# Side-chain swaps in a minibinder against ribosome-binding factor A

The target was ribosome-binding factor A from Chloroflexota.

Target sequence: MVERIKTILSELLLREIEDPRLQQVTITDVKLDNEISYANIYVNALGDENRRQEVMAGLERAKGFLRRELGKRIRVRSVPALIFHWDATLEYGERINRLIDSLDIPPETEDDRDEFEPDELD

Starting binder: HLPPLTPKQRRFYERKLAELKDFLVVSKAKRARRSGSNMIAYYSMLISKLEAAIEKTENRLAQ

Co-folded model of the target and the binder:
């Protein structure tokens, strides 16, 4: 069920949504509760904080359409409500990777000590 | 083999070690709040990378 929902919503975002704010949005994960009352949809897109705000606002506006189209395709008695989440985990992981990568490029001989050195004899 | 650390390089690694340890604590907390197996596995991979980087950095500082 989770994989079907992810596939269907991904195709709807690609093919059926013309909102420019929702172009190139990726669904990274889908989580269902035990009773299939709601679906937690995790999303990401390339960009900054403004992009995140655009994507989340666009998804909230499209929520009813997406849920209705999902219901047509999965053909279950009760279509789960959609709850959208921004997936910042990949961005967090990239911060860690950059920190680890920085360990291979320590400052060598750059002259970046305190600007004014203690007095030195001539 | 590697050359000895300069005083500037030693301070660099000491600062990075502190950052790594902070990320490790935060990553463990983030993992503990997750219930999905994919995200738990992702955080566990990040934690493993951090632990390896901490050990490598501590060994470098011990030279």
């Amino acid at each position: 069920m989770v994989e079907r929902i992810k596939t269907i919503l991904s195709e709807l975002l690609l093919r059926e949504i013309e909102d420019p704010r929702l172009q190139q949005v990726t669904i990274t994960d889908v989580k269902l509760d035990n009773e299939i009352s709601y679906a937690n949809i995790y999303v990401n897109a390339l960009g900054d904080e403004n992009r995140r705000q655009e994507v989340m606002a666009g998804l909230e506006r499209a929520k009813g359409f997406l849920r209705r189209e999902l219901g047509k395709r999965i053909r279950v008695r009760s279509v789960p409500a959609l709850i959208f989440h921004w997936d910042a985990t990949l961005e967090y992981g990239e911060r860690i990777n950059r920190l680890i990568d920085s360990l291979d490029i320590p400052p060598e001989t750059e002259d970046d000590r305190d600007e004014f050195e203690p007095d030195e004899l001539d | 083999h590697l050359p000895p650390l300069t005083p500037k390089q030693r301070r660099f690694y000491e600062r990075k070690l502190a950052e790594l340890k902070d990320f490790l604590v935060v990553s463990k907390a983030k993992r503990a709040r997750r219930s999905g197996s994919n995200m738990i596995a992702y955080y566990s991979m990040l934690i493993s990378k951090l632990e390896a980087a901490i050990e490598k950095t501590e060994n470098r500082l011990a030279q």

All structures and changes in binding described here were predicted by computation, and none was checked by measurement.

## The two binder helices

Step 1 made the binder swaps Lys8Arg + Phe12Trp + Phe23Asn + Met39Arg. Predicted binding improved, and this became the best design so far. In the first helix, Arg8 lay more closely against target Asp111 and Asp112, while Trp12 added target Ser102 and Leu103 to the existing contact with Pro106 and Pro107. Asn23 gave up much of the phenylalanine's packing but added a side-chain hydrogen bond to target Tyr92.

In the second helix, Arg39 formed a salt bridge with target Asp87, which methionine could not do. The binder's unchanged Arg34 also gained one with target Asp29. Pairing with these acidic groups plausibly helped, though no single swap could be credited.

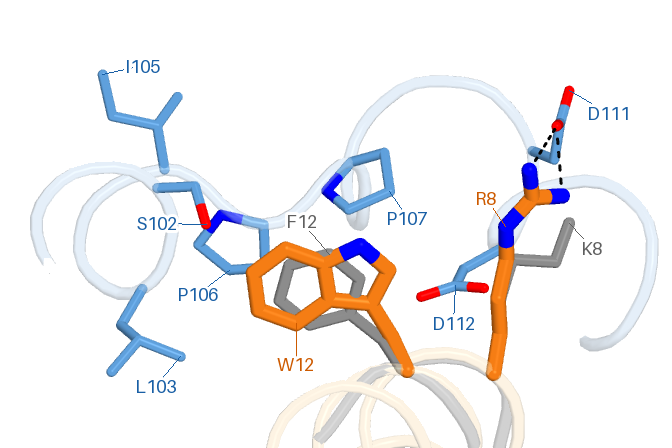
Lys8Arg and Phe12Trp near target Leu103, Pro106, Pro107, Asp111 and Asp112, with the old binder laid onto the new pose (old side chains gray, new ones orange, target residues blue). The close-ups each come from a single predicted structure, whose polar contacts are dashed; the description keeps to bonds found in a majority of the models.

Step 2, Arg8Tyr + Leu46Asn, was strongly disfavored by the calculation. No reliable pose emerged, so only the former contacts could be read. Binder Leu46 had rested on target Tyr92, Gly93 and Ile96, and a polar amide probably suited that largely nonpolar patch poorly. Tyr8 also removed a positive charge beside the target's aspartates.

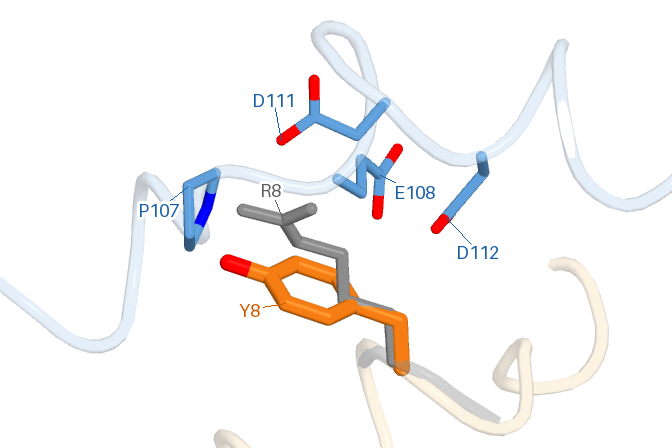
Arg8Tyr laid onto the earlier design's pose, near target Pro107, Glu108, Asp111 and Asp112.

In step 3, Lys16Thr + Leu20Ile + Ser35Asn + Ala53Ile fell far below the best design so far in silico, and its placement was uncertain. Binder Lys16, Leu20 and Ala53 had together covered target Leu99, Ile100 and Leu103, while Ser35 had made a backbone hydrogen bond to target Asp29. All three helical replacements branch close to the backbone, which may have strained the helices or crowded the interface.

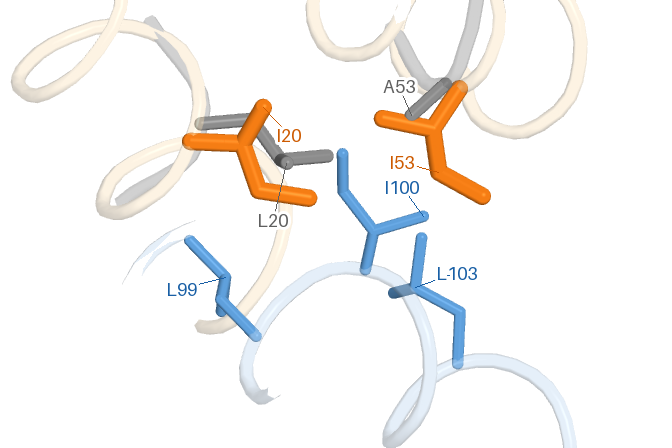
Ala53Ile and Leu20Ile laid onto the earlier design's pose, beside target Leu99, Ile100 and Leu103.

Step 4 tried Gln9Arg + Glu19Tyr + Val26Ile + Tyr42His, and predicted binding dropped sharply. The complex could not be modelled with confidence. Binder Tyr42 had covered target Thr89, Leu90 and Gly93, where the smaller, more polar histidine may have fitted less well. The swaps beside target Leu99 and Tyr92 could also have contributed.

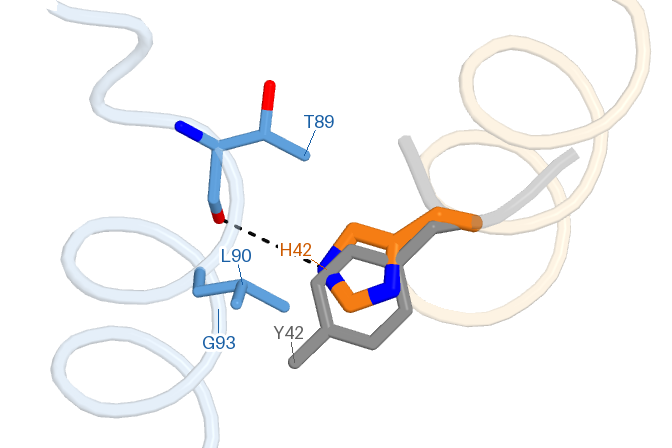
Binder Tyr42His with target Thr89, Leu90 and Gly93.

Arg8Gln + Lys16Arg + Val26Ile + Tyr42Asn, in step 5, underperformed by a wide margin in silico. Arg16 and Ile26 kept their predecessors' partners, but Gln8 left the target's aspartates and Asn42 only grazed target Thr89. The pose shifted, and binder Arg34 lost its salt bridge to target Asp29 and its contact with the target's own Tyr42. Removing the binder's ring may have helped unseat it.

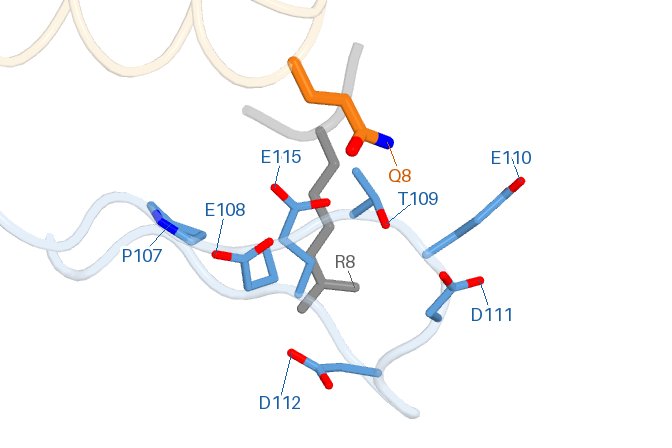
Arg8Gln beside the target stretch from Pro107 to Asp112.

## The connecting loop and its flanks

Step 6 introduced Lys30Ala + Gly36Ser + Arg39Met + Tyr43Asp, which reduced predicted binding. Ala30 and Asp43 no longer reached target Tyr92, and the hydrogen bond from binder Tyr43 to target Thr89 was gone. Met39 still lay against the target but could not pair with its Asp87. A new hydrogen bond from Ser36 to target Lys6 apparently did not offset these losses.

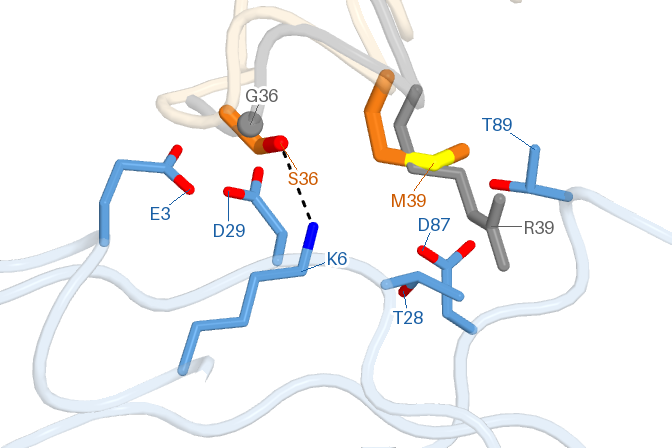
Arg39Met and Gly36Ser with target Lys6, Thr28, Asp29, Asp87 and Thr89.

Step 7, Arg8Asn + Ser27Phe + Ala32Asp + Leu50Gly, was disfavored by the calculation. Phe27 traded a hydrogen bond to target Tyr92 for packing against that ring and target Ile96, while Asn8 and Asp32 found no lasting partner. Gly50 gave up the leucine's contact with target Ile96. Glycine also tends to loosen helices, making it a plausible contributor.

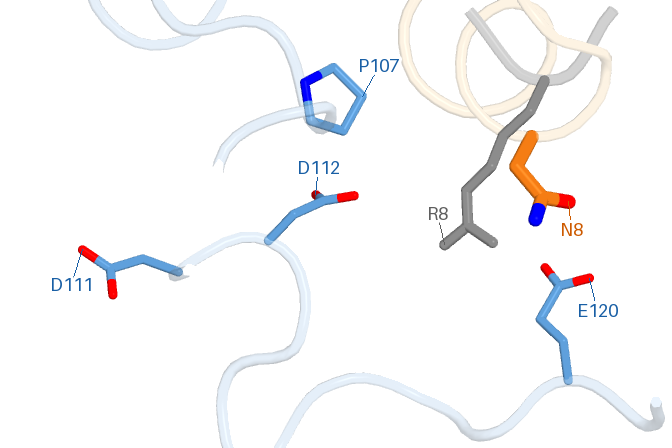
Arg8Asn with target Pro107, Asp111 and Asp112.

With Arg8His + Gln9Asn + Glu19Met + Ser35Lys in step 8, predicted binding was reduced. His8 still met target Asp111, and Met19 still met target Leu99. The clearer change was in the binder's loop, where Lys35 lost the backbone hydrogen bond to target Asp29 and neighbouring Arg34 lost its salt bridge to the same residue. Loop geometry seemed to matter more than an extra positive charge near this aspartate.

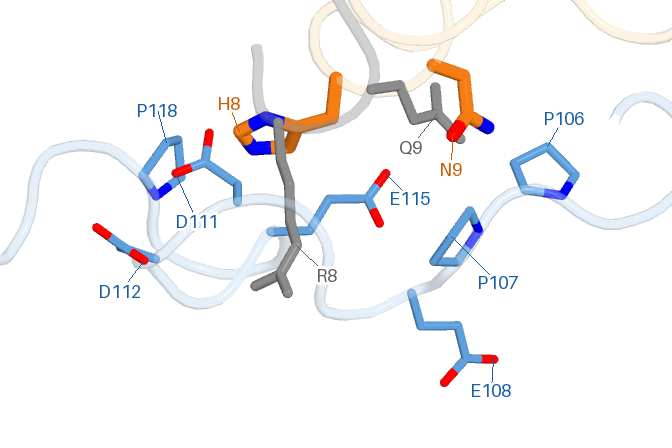
Arg8His and Gln9Asn near target Pro106, Asp111 and Asp112.

Step 9 combined Trp12Tyr + Ser27Trp + Arg34Val + Ser35Tyr and greatly underperformed in silico, yielding no trustworthy pose. Binder Arg34 had bridged target Asp29 and Asp87 and hydrogen-bonded to target Thr28 and Thr89. A valine side chain can do neither, and replacing two small serines with bulky rings may have added crowding.

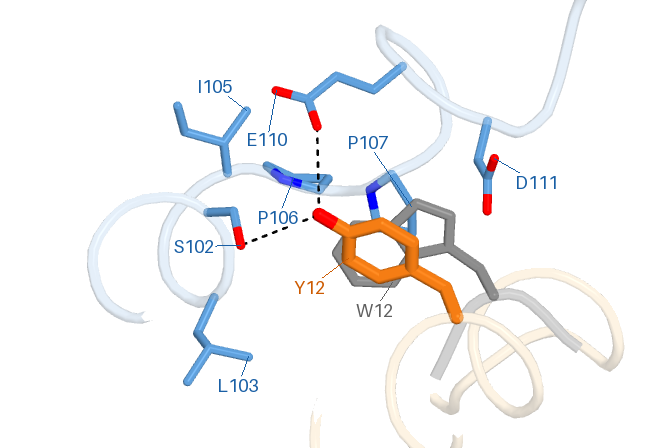
Trp12Tyr with target Ser102, Leu103, Pro106 and Pro107.

Step 10, Leu5Ala + Gly36Ser + Tyr42Phe + Lys56Arg, was favored by the calculation, and all four swaps were carried forward. Ser36 kept the backbone hydrogen bond to target Asp29 and added packing against it. Phe42 covered target Thr89, Leu90 and Gly93 as tyrosine had, suggesting that the hydroxyl was dispensable. Binder position 5 stayed off the interface, and Arg56 lost the lysine's salt bridge to target Asp104. The contacts did not clearly account for the gain.

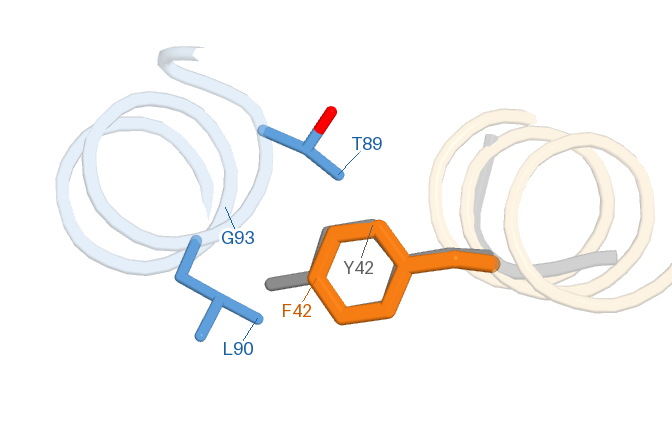
Binder Tyr42Phe with target Thr89, Leu90 and Gly93.

## The target's proline pair and the edge of its sheet

In step 11, Trp12Phe + Ala32Lys improved predicted binding and became the best design so far. Phe12, the starting residue, kept target Pro106 and Pro107 but let go of target Ser102 and Leu103. Lys32 only brushed target Lys31, to which alanine had made a backbone hydrogen bond. Both positions lost contact, so the improvement went unexplained.

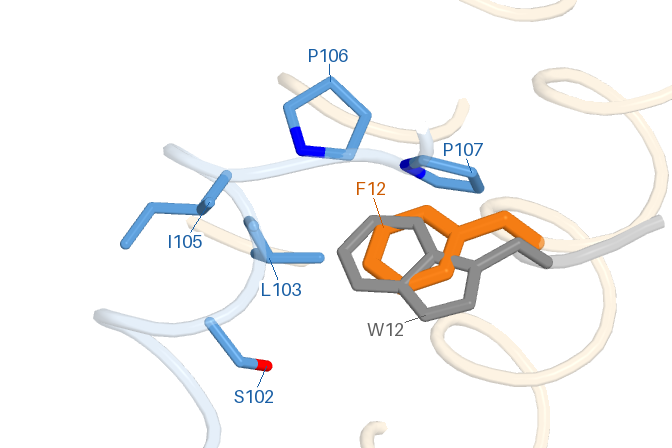
Trp12Phe beside target Ser102, Leu103, Pro106 and Pro107.

Step 12 made Arg11Lys + Phe12Trp + Arg34Pro + Phe42Ala, and predicted binding was greatly reduced. Trp12 regained its wider footprint, and binder position 11 had little contact to lose. Pro34, however, gave up the salt bridges to target Asp29 and Asp87, and binder Ser35 lost its hydrogen bonds to the target strand. Ala42 left target Leu90 and Gly93 uncovered. The loop and ring losses seemed the likeliest causes.

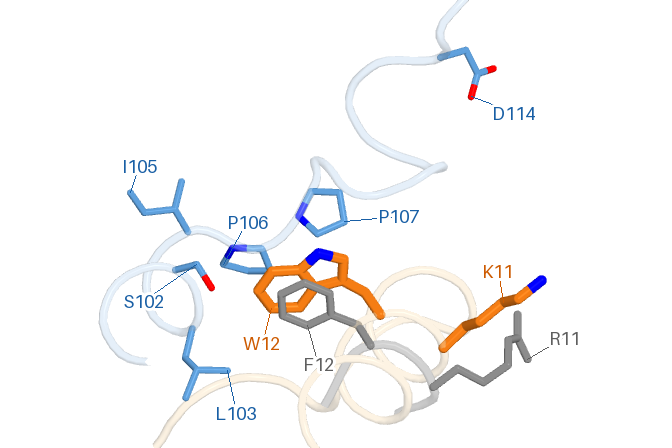
Phe12Trp and Arg11Lys with target Ser102, Leu103, Pro106, Pro107 and Asp114.

Tyr13Phe + Lys30Leu, in step 13, left predicted binding essentially unchanged and was not kept. Phe13 settled more closely on target Leu103 and Pro106. Leu30 lay against target Tyr92 as lysine had, which suggested that the lysine's carbon chain mattered more there than its charge.

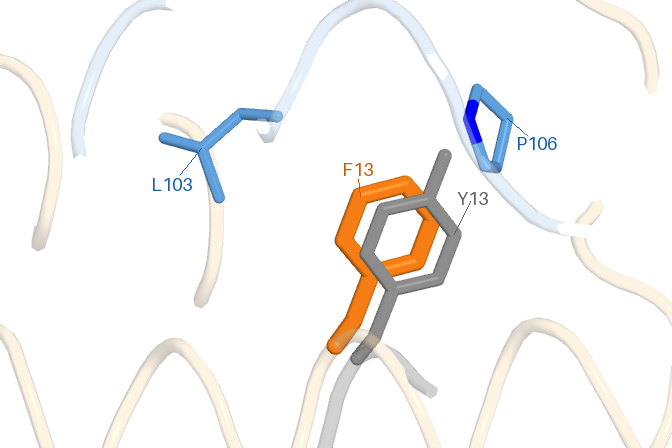
Tyr13Phe next to target Leu103 and Pro106.

Step 14, Val26Ala + Arg33Phe + Arg34Lys + Ser36Glu, was heavily disfavored by the calculation. Phe33 gained contact with target Lys31 and Tyr42, but Ala26 drew back from target Tyr92. Lys34 kept the positive charge yet held neither salt bridge, suggesting that arginine's broad guanidinium group was needed to span the target's aspartates. Glu36 lost the backbone hydrogen bond to target Asp29 and put a like charge beside it.

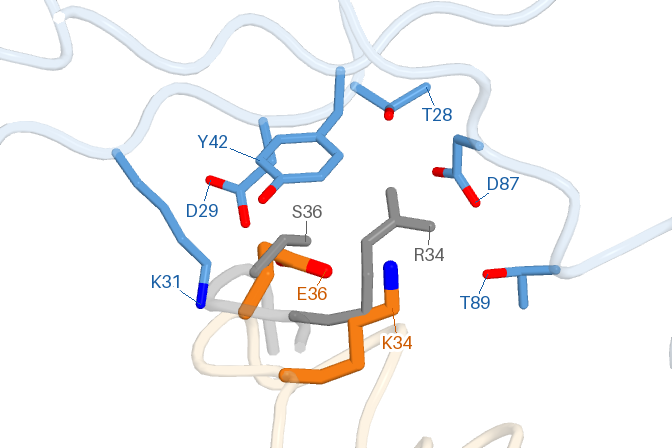
Arg34Lys and Ser36Glu with target Asp29, Lys31, Tyr42, Asp87 and Thr89.

## The target's helix and acidic tail

Step 15 tried Arg8Tyr + Arg11Ile + Asn23Val + Arg39Lys, which underperformed severely in silico. Lys39 preserved the salt bridge to target Asp87, but Val23 lost the hydrogen bonds to target Tyr92. Binder Val26 also left that ring, and Arg34 no longer lay against target Asp29 and Tyr42. New contacts formed along the target's tail, including Tyr8 with Glu108 to Glu110 and Val23 with Phe116 and Pro118. This probably flexible tail seemed a poor substitute for the folded surface.

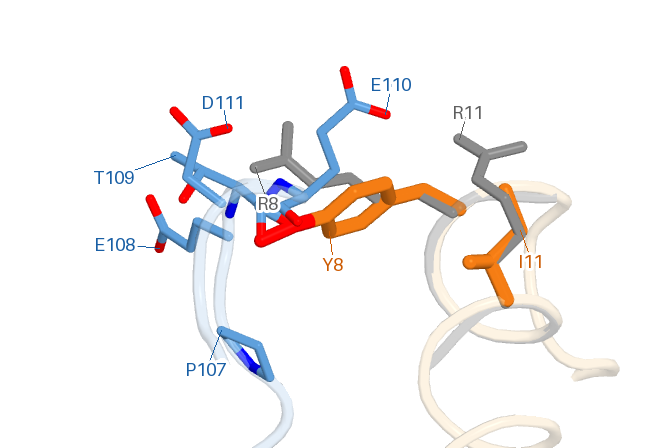
Arg8Tyr and Arg11Ile near target Pro107 to Asp111, with the old binder laid onto the new pose.

For Phe12Lys + Arg33His + Lys49Arg + Leu50Arg in step 16, predicted binding fell steeply, and no dependable pose was found. Binder Phe12 had rested on the target's proline pair, and Leu50 on target Ile96. Putting charges on these nonpolar surfaces was probably costly, since a charged group must shed water there without gaining a partner.

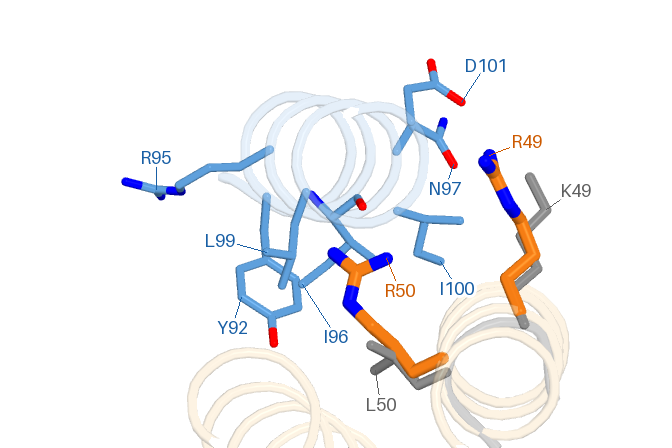
Lys49Arg and Leu50Arg laid onto the earlier design's pose, near target Ile96, Asn97 and Ile100.

Step 17, Lys30Ala + Arg39Met + Phe42Val + Arg56Lys, underperformed the best design so far in silico. Ala30 lost target Tyr92 and Met39 lost the salt bridge to target Asp87, as in step 6. Val42 kept only a glancing contact with target Thr89, so a small hydrophobic group apparently could not stand in for the ring. Binder position 56 had been marginal already.

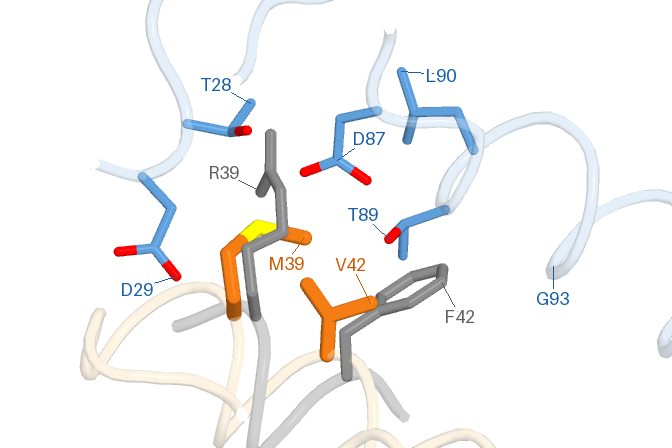
Arg39Met and Phe42Val with target Thr28, Asp87, Thr89, Leu90 and Gly93.

In step 18, Pro7Asn + Arg8Asn made no appreciable difference to predicted binding and was set aside. Binder position 7 had no stable partner before or after. Arg8, which by then lay against target Pro107, gave way to an asparagine that just reached target Thr109. The arginine therefore seemed unimportant in this design, hinting that earlier losses involving position 8 owed more to the accompanying swaps.

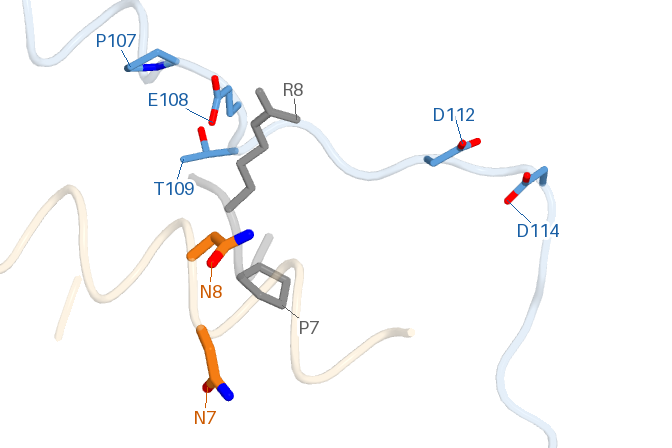
Arg8Asn and Pro7Asn near target Pro107, Glu108 and Thr109.

Step 19 made Glu19Gln + Lys49Arg, which the calculation neither favored nor disfavored, so the best design so far stood. Gln19 stayed against target Leu99, and Arg49 kept the hydrogen bond to target Asn97. Each replacement appeared to do its predecessor's job.

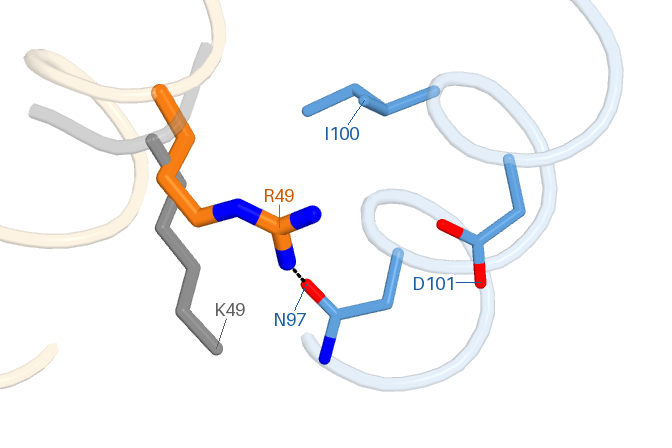
Lys49Arg with target Asn97, Ile100 and Asp101.

## The whole interface

The overall best design came from step 11 and far outperformed the start in silico. It carried Leu5Ala + Lys8Arg + Phe23Asn + Ala32Lys + Gly36Ser + Met39Arg + Tyr42Phe + Lys56Arg, with position 12 back at phenylalanine.

Final binder: HLPPATPRQRRFYERKLAELKDNLVVSKAKRKRRSSSNRIAFYSMLISKLEAAIERTENRLAQ

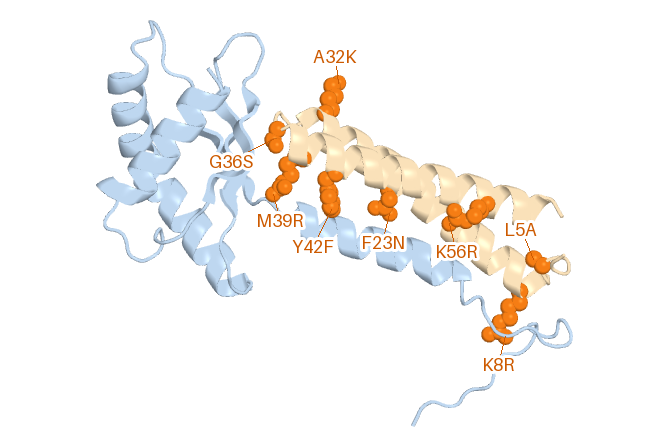
The final complex, with the target pale blue, the binder pale orange and side chains that differ from the start as orange spheres.

Because swaps always came in groups, the preferences at single positions remain inferences. At target Asp29 and Asp87, the predictions favored arginines at binder positions 34 and 39, with small serines at 35 and 36 holding the loop against the target strand. Every variant that replaced Arg34, even with lysine, fared far worse.

Along the target helix, they favored an aromatic ring, phenylalanine or tyrosine, at binder position 42 over target Thr89, Leu90 and Gly93. Nonpolar binder residues Leu20, Leu46, Leu50 and Ala53 covered the stripe formed by target Ile96, Leu99, Ile100 and Leu103. Target Tyr92 was best served by hydrogen bonds from binder Asn23 and Ser27, with packing from Val26, Tyr43 and a lysine or leucine at 30. Binder Phe12 sufficed for the target's proline pair, and positions 7, 8, 13, 19 and 49 tolerated some change.

The predictions disfavored designs that put charged or small polar groups on the nonpolar patches, shrank binder positions 42 or 50, crowded the loop, or traded contact with target Tyr92 for contact with the acidic tail.